Biochemist: The target is a bacterial acyl carrier protein: MTLQDVLKEAFNMKDSEYTDAQSLMQLEDWDSMNHMVFITQLEEVFGVELSGDEIISLETIGDVKKLLDRKGKTEKI

The starting antibody Fv, numbered sequentially along each chain, is: VH: QVQLKQSGPGLVQPSQSLSITCTVSGFSPTVYFFHWVRQSPGKGLEWLGVIWNERFKFYNTPFTSRLSINKDNSKSQVFFKMNSLQSNDTAIYYCARIAFTSRSLREYWGQGTLVTVSA VL: DILLTQSPVILSVSPGERVSFSCRASQSIKKNVHWYQQRTNGSPRLLIKYASTRVSGIPSRFSGSGSGTDFTLSINSVESEDIADYYCQQSFFFPLTFGAGTKLELK

Predicted starting complex, target first:
Amino acid sequence: MTLQDVLKEAFNMKDSEYTDAQSLMQLEDWDSMNHMVFITQLEEVFGVELSGDEIISLETIGDVKKLLDRKGKTEKI
Amino acid sequence: QVQLKQSGPGLVQPSQSLSITCTVSGFSPTVYFFHWVRQSPGKGLEWLGVIWNERFKFYNTPFTSRLSINKDNSKSQVFFKMNSLQSNDTAIYYCARIAFTSRSLREYWGQGTLVTVSA
Amino acid sequence: DILLTQSPVILSVSPGERVSFSCRASQSIKKNVHWYQQRTNGSPRLLIKYASTRVSGIPSRFSGSGSGTDFTLSINSVESEDIADYYCQQSFFFPLTFGAGTKLELK
Repeated sequence: MTLQDVLKEAFNMKDSEYTDAQSLMQLEDWDSMNHMVFITQLEEVFGVELSGDEIISLETIGDVKKLLDRKGKTEKI
Repeated sequence: QVQLKQSGPGLVQPSQSLSITCTVSGFSPTVYFFHWVRQSPGKGLEWLGVIWNERFKFYNTPFTSRLSINKDNSKSQVFFKMNSLQSNDTAIYYCARIAFTSRSLREYWGQGTLVTVSA
Repeated sequence: DILLTQSPVILSVSPGERVSFSCRASQSIKKNVHWYQQRTNGSPRLLIKYASTRVSGIPSRFSGSGSGTDFTLSINSVESEDIADYYCQQSFFFPLTFGAGTKLELK
């Protein structure tokens, strides 16, 4: 699964919304529960562990990409 | 088959601690969120917190100082501990596997544990 | 915290009648409302998730609608087994919150 696939699964994101500036909270299906699901799927798909501070830093799709890049996990983006 | 079975005390003295064990069967708890909810005449249904694992859990703000939720995947158990109980903590306490997303699995609730805090 | 206000407190109906339950949120929660049934001495049972999606195994007489702040659960032909308390719950922001419930009873 790619990052785009994970976002579609968690938030029902449209292909046109897959931009670095896109706010996660502004996605149609975003809520606190779906956000938690998204985090668990990120960890599973990319083989990473996120801290509480890292989780709260994720406001946009670009923030997610930067986090994954810092963890050396850019192959599936 | 999928079941959440709860243990724990019925009568608790004021200022004592409450411990409830939620034992799951029919599935692996490792990849599921577990929630704790209580129900009382005064406040109705009240969400207490959620656990994914020891790194990823969240408590409702009024309870953060006295609530601990833990999960032991090898024993298929979820634990609830709350300290310093008072009479307004008298309630039925539930563990639940609540749905992840709009497309997620069915919800399952424990049978509830009636906890009475004596005056 | 998001407040959910349910009305009425009690619905008294005859078998076969249509009934509707109201849930109003203190702010927009999009479609992130869920409806539960609770029979006497029972645990809550999820009926409808995300405003309108009926859970597998729930009878088709149950339906849900609404978005934003106003949500409705409907039973198009009440049966005696439907006697219960009904709660709405939101998952949009933590903490998860529930309405105070509506009691359904038969006349």

Structural biologist: The structures and binding changes here are all computational predictions, not measurements.

Biochemist: In CDR-L3, light-chain F92 lies against target W30 and D31, and F93 against M25 and W30. Any predicted binding penalty from F92Y with F93L?

Structural biologist: None; it's a bonus, and this mutant becomes the baseline. Y92 keeps the same contacts, including backbone hydrogen bonds to target S32, while L93 touches only W30. Light-chain K30 gains a hydrogen bond to the W30 backbone, which may help, but neither mutation can take sole credit.

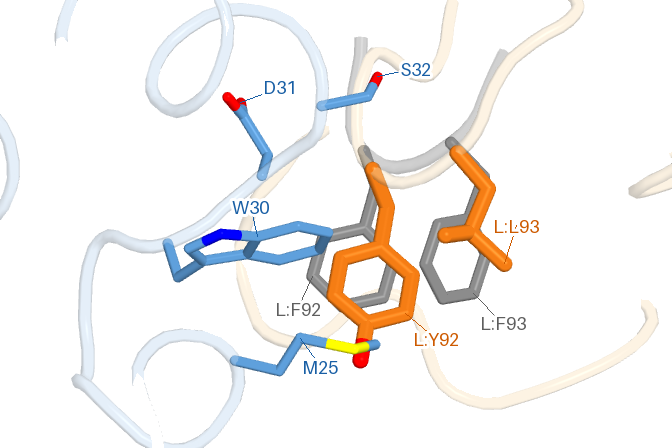
Light-chain F92Y and F93L, old side chains gray and new ones orange, with target M25, W30, D31 and S32 in blue. Throughout, dashed lines are the polar contacts of just the one model drawn; the description keeps to bonds found in a majority of the models.

Biochemist: Heavy-chain W52 touches target T40, and light-chain N32 touches target D31. Is heavy-chain W52T with light-chain N32Y a stronger or weaker predicted binder?

Structural biologist: A weaker one. T52 still meets T40, and Y32 hydrogen-bonds to the target backbone at E28 and W30. Light-chain K30 loses backbone bonds to that loop, so the tyrosine may simply displace an existing partner.

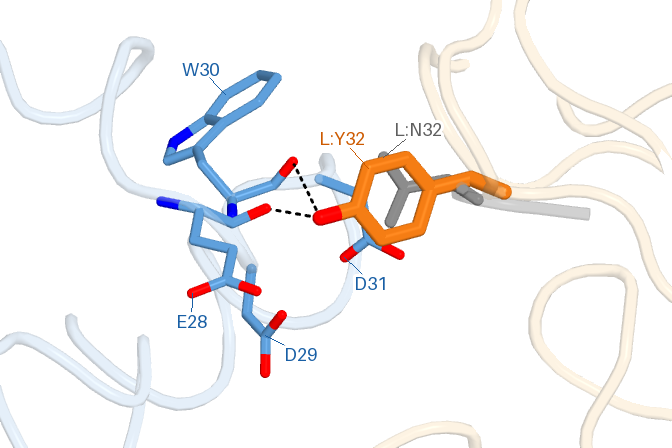
Light-chain N32Y with target E28, D29, W30 and D31.

Biochemist: Heavy-chain F56, in CDR-H2, rests on target M36, I39, T40 and I55. Is it true that F56Y would leave predicted binding unaffected?

Structural biologist: No, it would drop. The tyrosine hydrogen-bonds to target E43 but leaves M36, perhaps a poor trade on this largely hydrophobic patch.

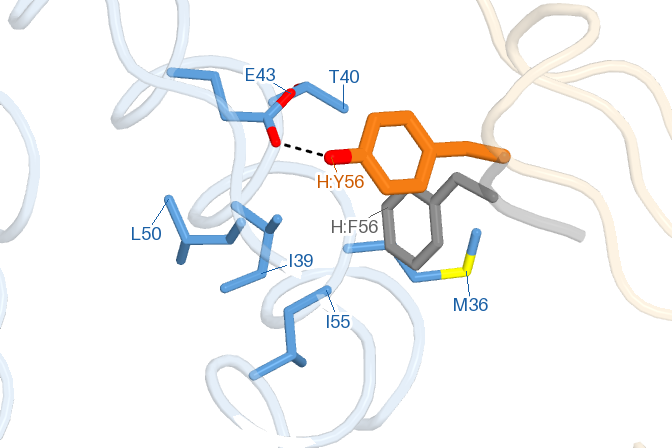
Heavy-chain F56Y with target M36, I39, T40, E43 and I55.

Biochemist: Heavy-chain R103, in CDR-H3, only grazes target E9 and N12. Is binding expected to be better or worse with F56Y and R103P together?

Structural biologist: Better, and both enter the baseline. Y56 now lies against target M36 and I39, while P103 makes no lasting contact. Since F56Y alone loses ground, the proline seems to make the difference, possibly by stiffening its loop.

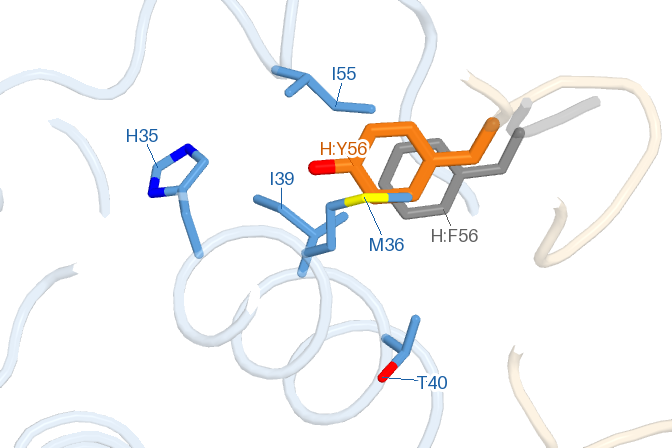
Heavy-chain F56Y with target H35, M36, I39, T40 and I55.

Biochemist: Light-chain S91 hydrogen-bonds to target D31 and S32, and Y92 covers target W30 and D31. Any predicted penalty from S91R with Y92Q?

Structural biologist: Yes, a large one. R91 touches target M33 but forms no salt bridge with D31. Q92 bonds to the target backbone without replacing the ring's packing. Either loss could matter.

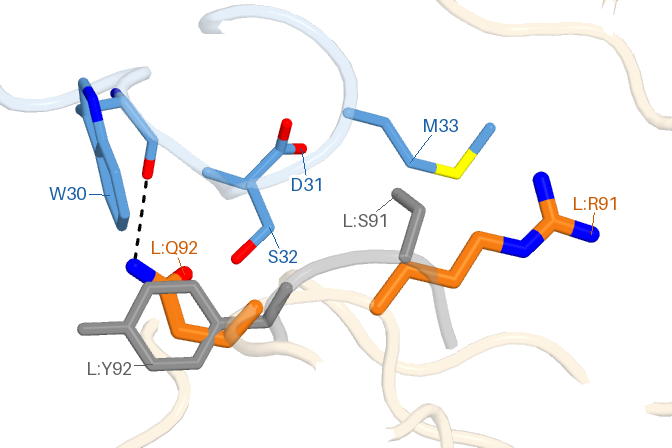
Light-chain S91R and Y92Q with target W30, D31, S32 and M33.

Biochemist: Heavy-chain F100 contacts target M33. Does F100E, with light-chain Y92G removing the ring from target W30 and D31, make a stronger or weaker predicted binder?

Structural biologist: A much weaker one. G92 keeps only the backbone bonds to target S32, and E100 sits against target V37. Both lost packing and a charge beside hydrophobic residues are plausible costs.

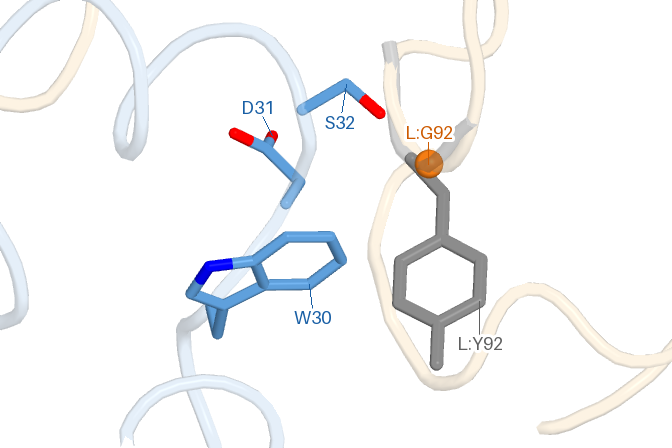
Light-chain Y92G with target W30, D31 and S32.

Biochemist: Light-chain F94 touches target S32, M33 and M36, and its backbone bonds to S32. Would F94L leave predicted binding unchanged?

Structural biologist: No, it would rise, so L94 joins the baseline. Leucine touches only S32, and the hydrogen bonds around that serine rearrange. The contacts don't explain the gain.

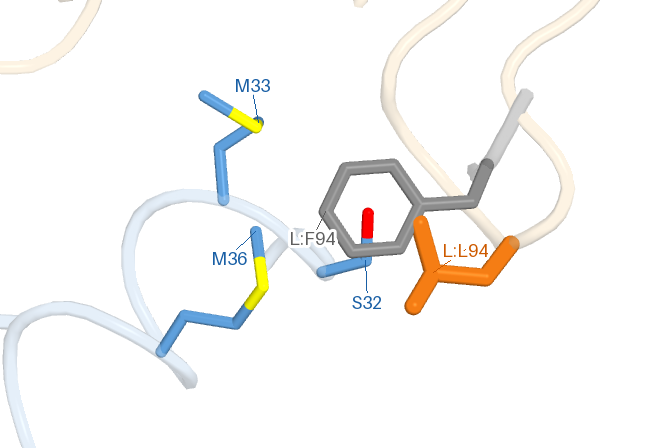
Light-chain F94L with target S32, M33 and M36.

Biochemist: Heavy-chain F33, in CDR-H1, spans target M36, V37 and T40, while heavy-chain I98 brushes target M33. Better or worse predicted binding after F33L with I98Y?

Structural biologist: Far worse. L33 reaches only M36. Y98 meets M33, but heavy-chain H35 and F100 lose it. The helix probably needs the broad ring, though crowding by the tyrosine could also contribute.

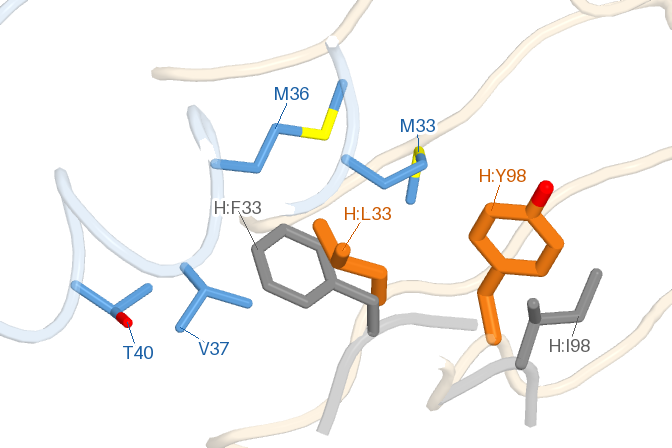
Heavy-chain F33L and I98Y with target M33, M36, V37 and T40.

Biochemist: Any predicted penalty from heavy-chain F100I, which replaces a ring touching target M33?

Structural biologist: None, and no bonus either, so F100 stays. Isoleucine makes no persistent target contact, while light-chain S91 picks up M33. This ring seems dispensable.

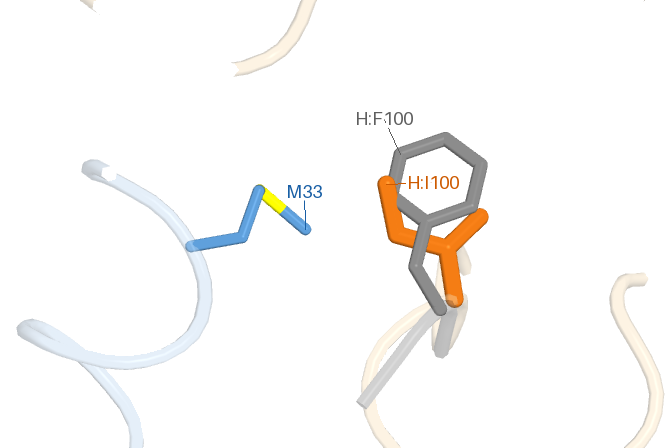
Heavy-chain F100I with target M33.

Biochemist: Heavy-chain F58 touches target M36, and heavy-chain F33 covers M36, V37 and T40. Is F33M with F58L a stronger or weaker predicted binder?

Structural biologist: Much weaker. M33 of the heavy chain gains target M33 but loses T40, while L58 still touches M36. Flat rings may cover this helix better than flexible aliphatic side chains.

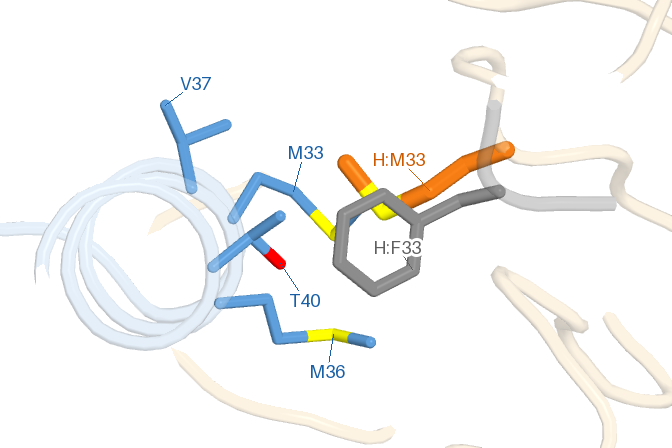
Heavy-chain F33M with target M33, M36, V37 and T40.

Biochemist: Light-chain L94 rests against target S32. Would L94T, with heavy-chain F58L beside target M36, leave predicted binding unaffected?

Structural biologist: No, it would fall sharply. Both smaller side chains only skim the target, suggesting an underfilled interface. F58L appears in both this mutant and the previous one, but never alone, so its share is uncertain.

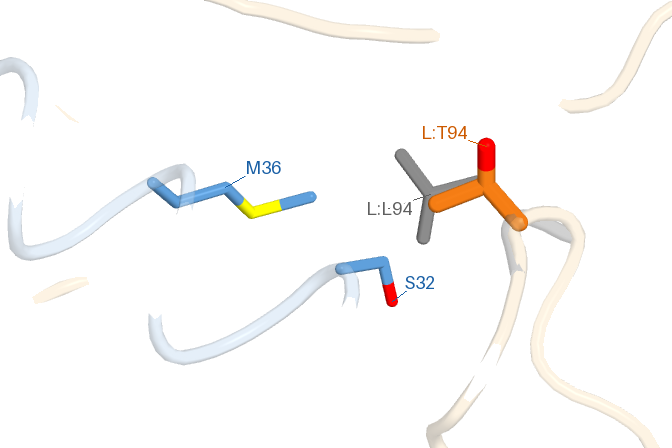
Light-chain L94T with target S32 and M36.

Biochemist: Is binding expected to be better or worse after heavy-chain W52F, which shrinks the ring against target T40?

Structural biologist: Far worse. F52 still touches T40, but light-chain K30, S91 and L93 lose contacts with the target's L27 to S32 stretch. The Fv may sit differently; the local contact doesn't explain it.

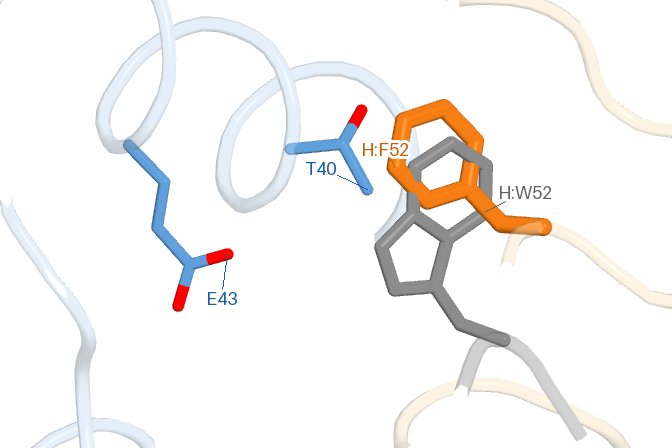
Heavy-chain W52F with target T40 and E43.

Biochemist: Heavy-chain T101 lies against target M33 and N34. Any predicted penalty from T101S?

Structural biologist: No penalty and no bonus, so T101 stays. Serine exchanges that packing for a hydrogen bond to N34, apparently an even trade.

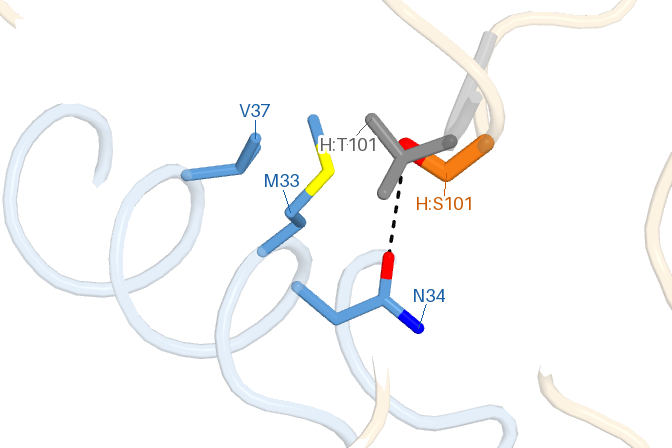
Heavy-chain T101S with target M33, N34 and V37.

Biochemist: Now take heavy-chain W52F, at target T40, with light-chain N32S, where the asparagine touches target D31. A stronger or weaker predicted binder?

Structural biologist: Stronger, and both join the baseline. F52 keeps T40, light-chain S32 hydrogen-bonds to D31, and heavy-chain R55 gains a salt bridge to target E49. Given the cost of W52F alone, the serine appears to rescue it, probably because a short hydroxyl suits the aspartate. N32S alone is untested.

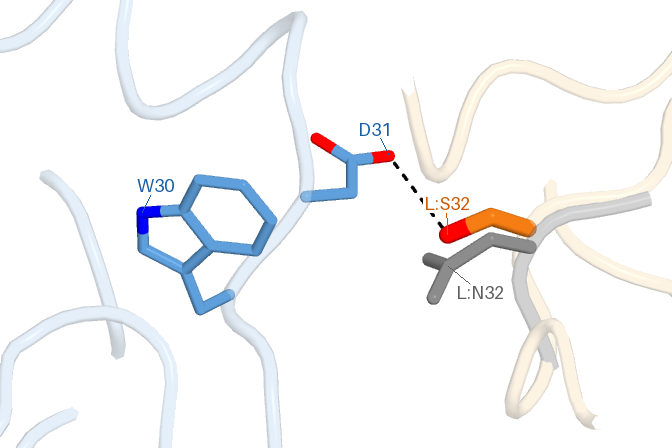
Light-chain N32S with target W30 and D31.

Biochemist: Heavy-chain R55 forms salt bridges with target E43 and E49 and bonds to the L50 backbone. Would R55Y, with heavy-chain F33Y over target M36, V37 and T40, leave predicted binding unaffected?

Structural biologist: No, it would drop. Y55 merely brushes target G52, and Y33 bonds to the M36 backbone but loses V37. Giving up the charge pairing is a likely cause, though it isn't isolated.

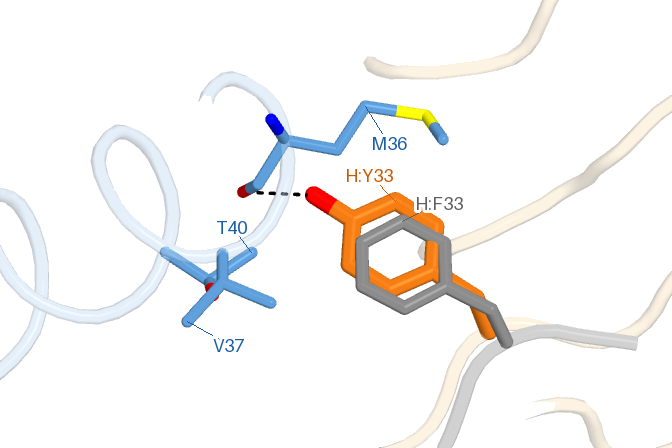
Heavy-chain F33Y with target M36, V37 and T40.

Biochemist: Better or worse predicted binding after light-chain Y92D alone, replacing the ring on target W30 and D31?

Structural biologist: Far worse. The backbone still bonds to target S32, but the packing disappears and a negative charge arrives near D31. Together with the glutamine and glycine mutants, this suggests the position needs its ring.

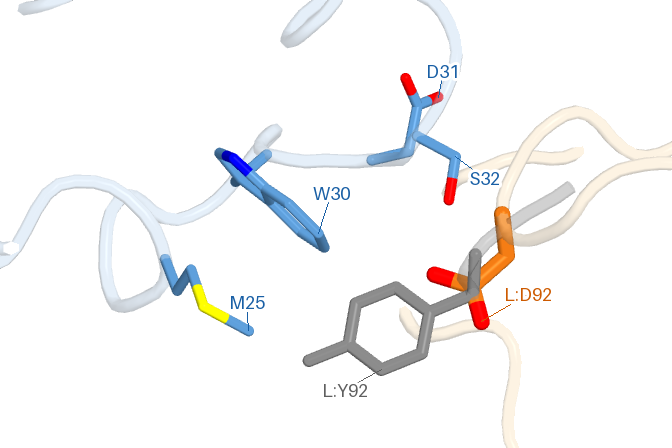
Light-chain Y92D with target M25, W30, D31 and S32.

Biochemist: Heavy-chain F100 still touches target M33. Any predicted penalty from F100I on the current baseline?

Structural biologist: None, and again no bonus, so the baseline stands. This time isoleucine keeps the M33 contact, yet the outcome is the same, suggesting that contact matters little.

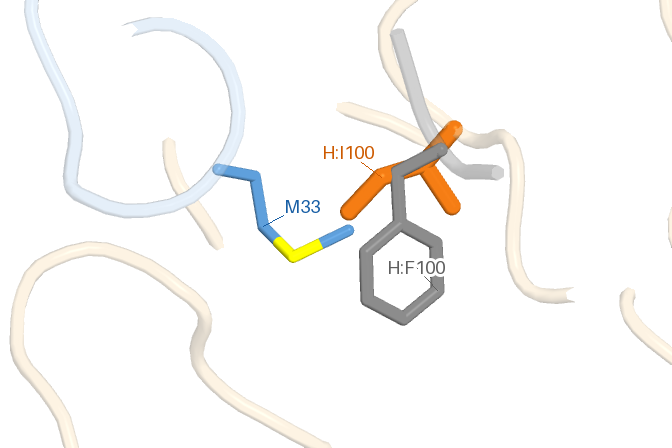
Heavy-chain F100I with target M33.

Biochemist: Which design is best overall?

Structural biologist: The one carrying heavy-chain W52F, F56Y and R103P with light-chain N32S, F92Y, F93L and F94L. It is predicted to bind far better than the start, with a confidently modelled interface: VH: QVQLKQSGPGLVQPSQSLSITCTVSGFSPTVYFFHWVRQSPGKGLEWLGVIFNERYKFYNTPFTSRLSINKDNSKSQVFFKMNSLQSNDTAIYYCARIAFTSPSLREYWGQGTLVTVSA VL: DILLTQSPVILSVSPGERVSFSCRASQSIKKSVHWYQQRTNGSPRLLIKYASTRVSGIPSRFSGSGSGTDFTLSINSVESEDIADYYCQQSYLLPLTFGAGTKLELK

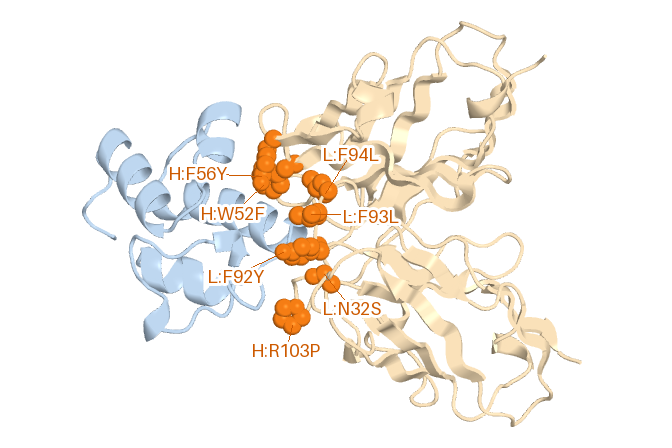
The final complex, target pale blue and binder pale orange, with side chains that differ from the start as orange spheres.

Biochemist: So what does this target want from a binder?

Structural biologist: The predictions favor aromatic cover for the target helix bearing M36, V37, I39 and T40, supplied by heavy-chain F33, F52, Y56 and F58. Beside it, heavy-chain R55 pairs with the acidic target residues E43 and E49.

Around target W30, D31 and S32, they favor a ring at light-chain 92, small hydrogen-bonding serines at light-chain 32 and 91, and leucines at light-chain 93 and 94, with light-chain K30 reaching the target backbone. Heavy-chain 100 tolerates isoleucine, and 101 tolerates serine.

They disfavor an acidic replacement at light-chain 92 most clearly. On the evidence of paired mutations, they also disfavor losing the rings at heavy-chain 33 and 58 or the charge at 55. Extra hydrogen bonds don't reliably make up for lost packing, and context matters: heavy-chain F56Y and W52F each lower predicted binding alone, yet belong to improved designs when paired with another mutation.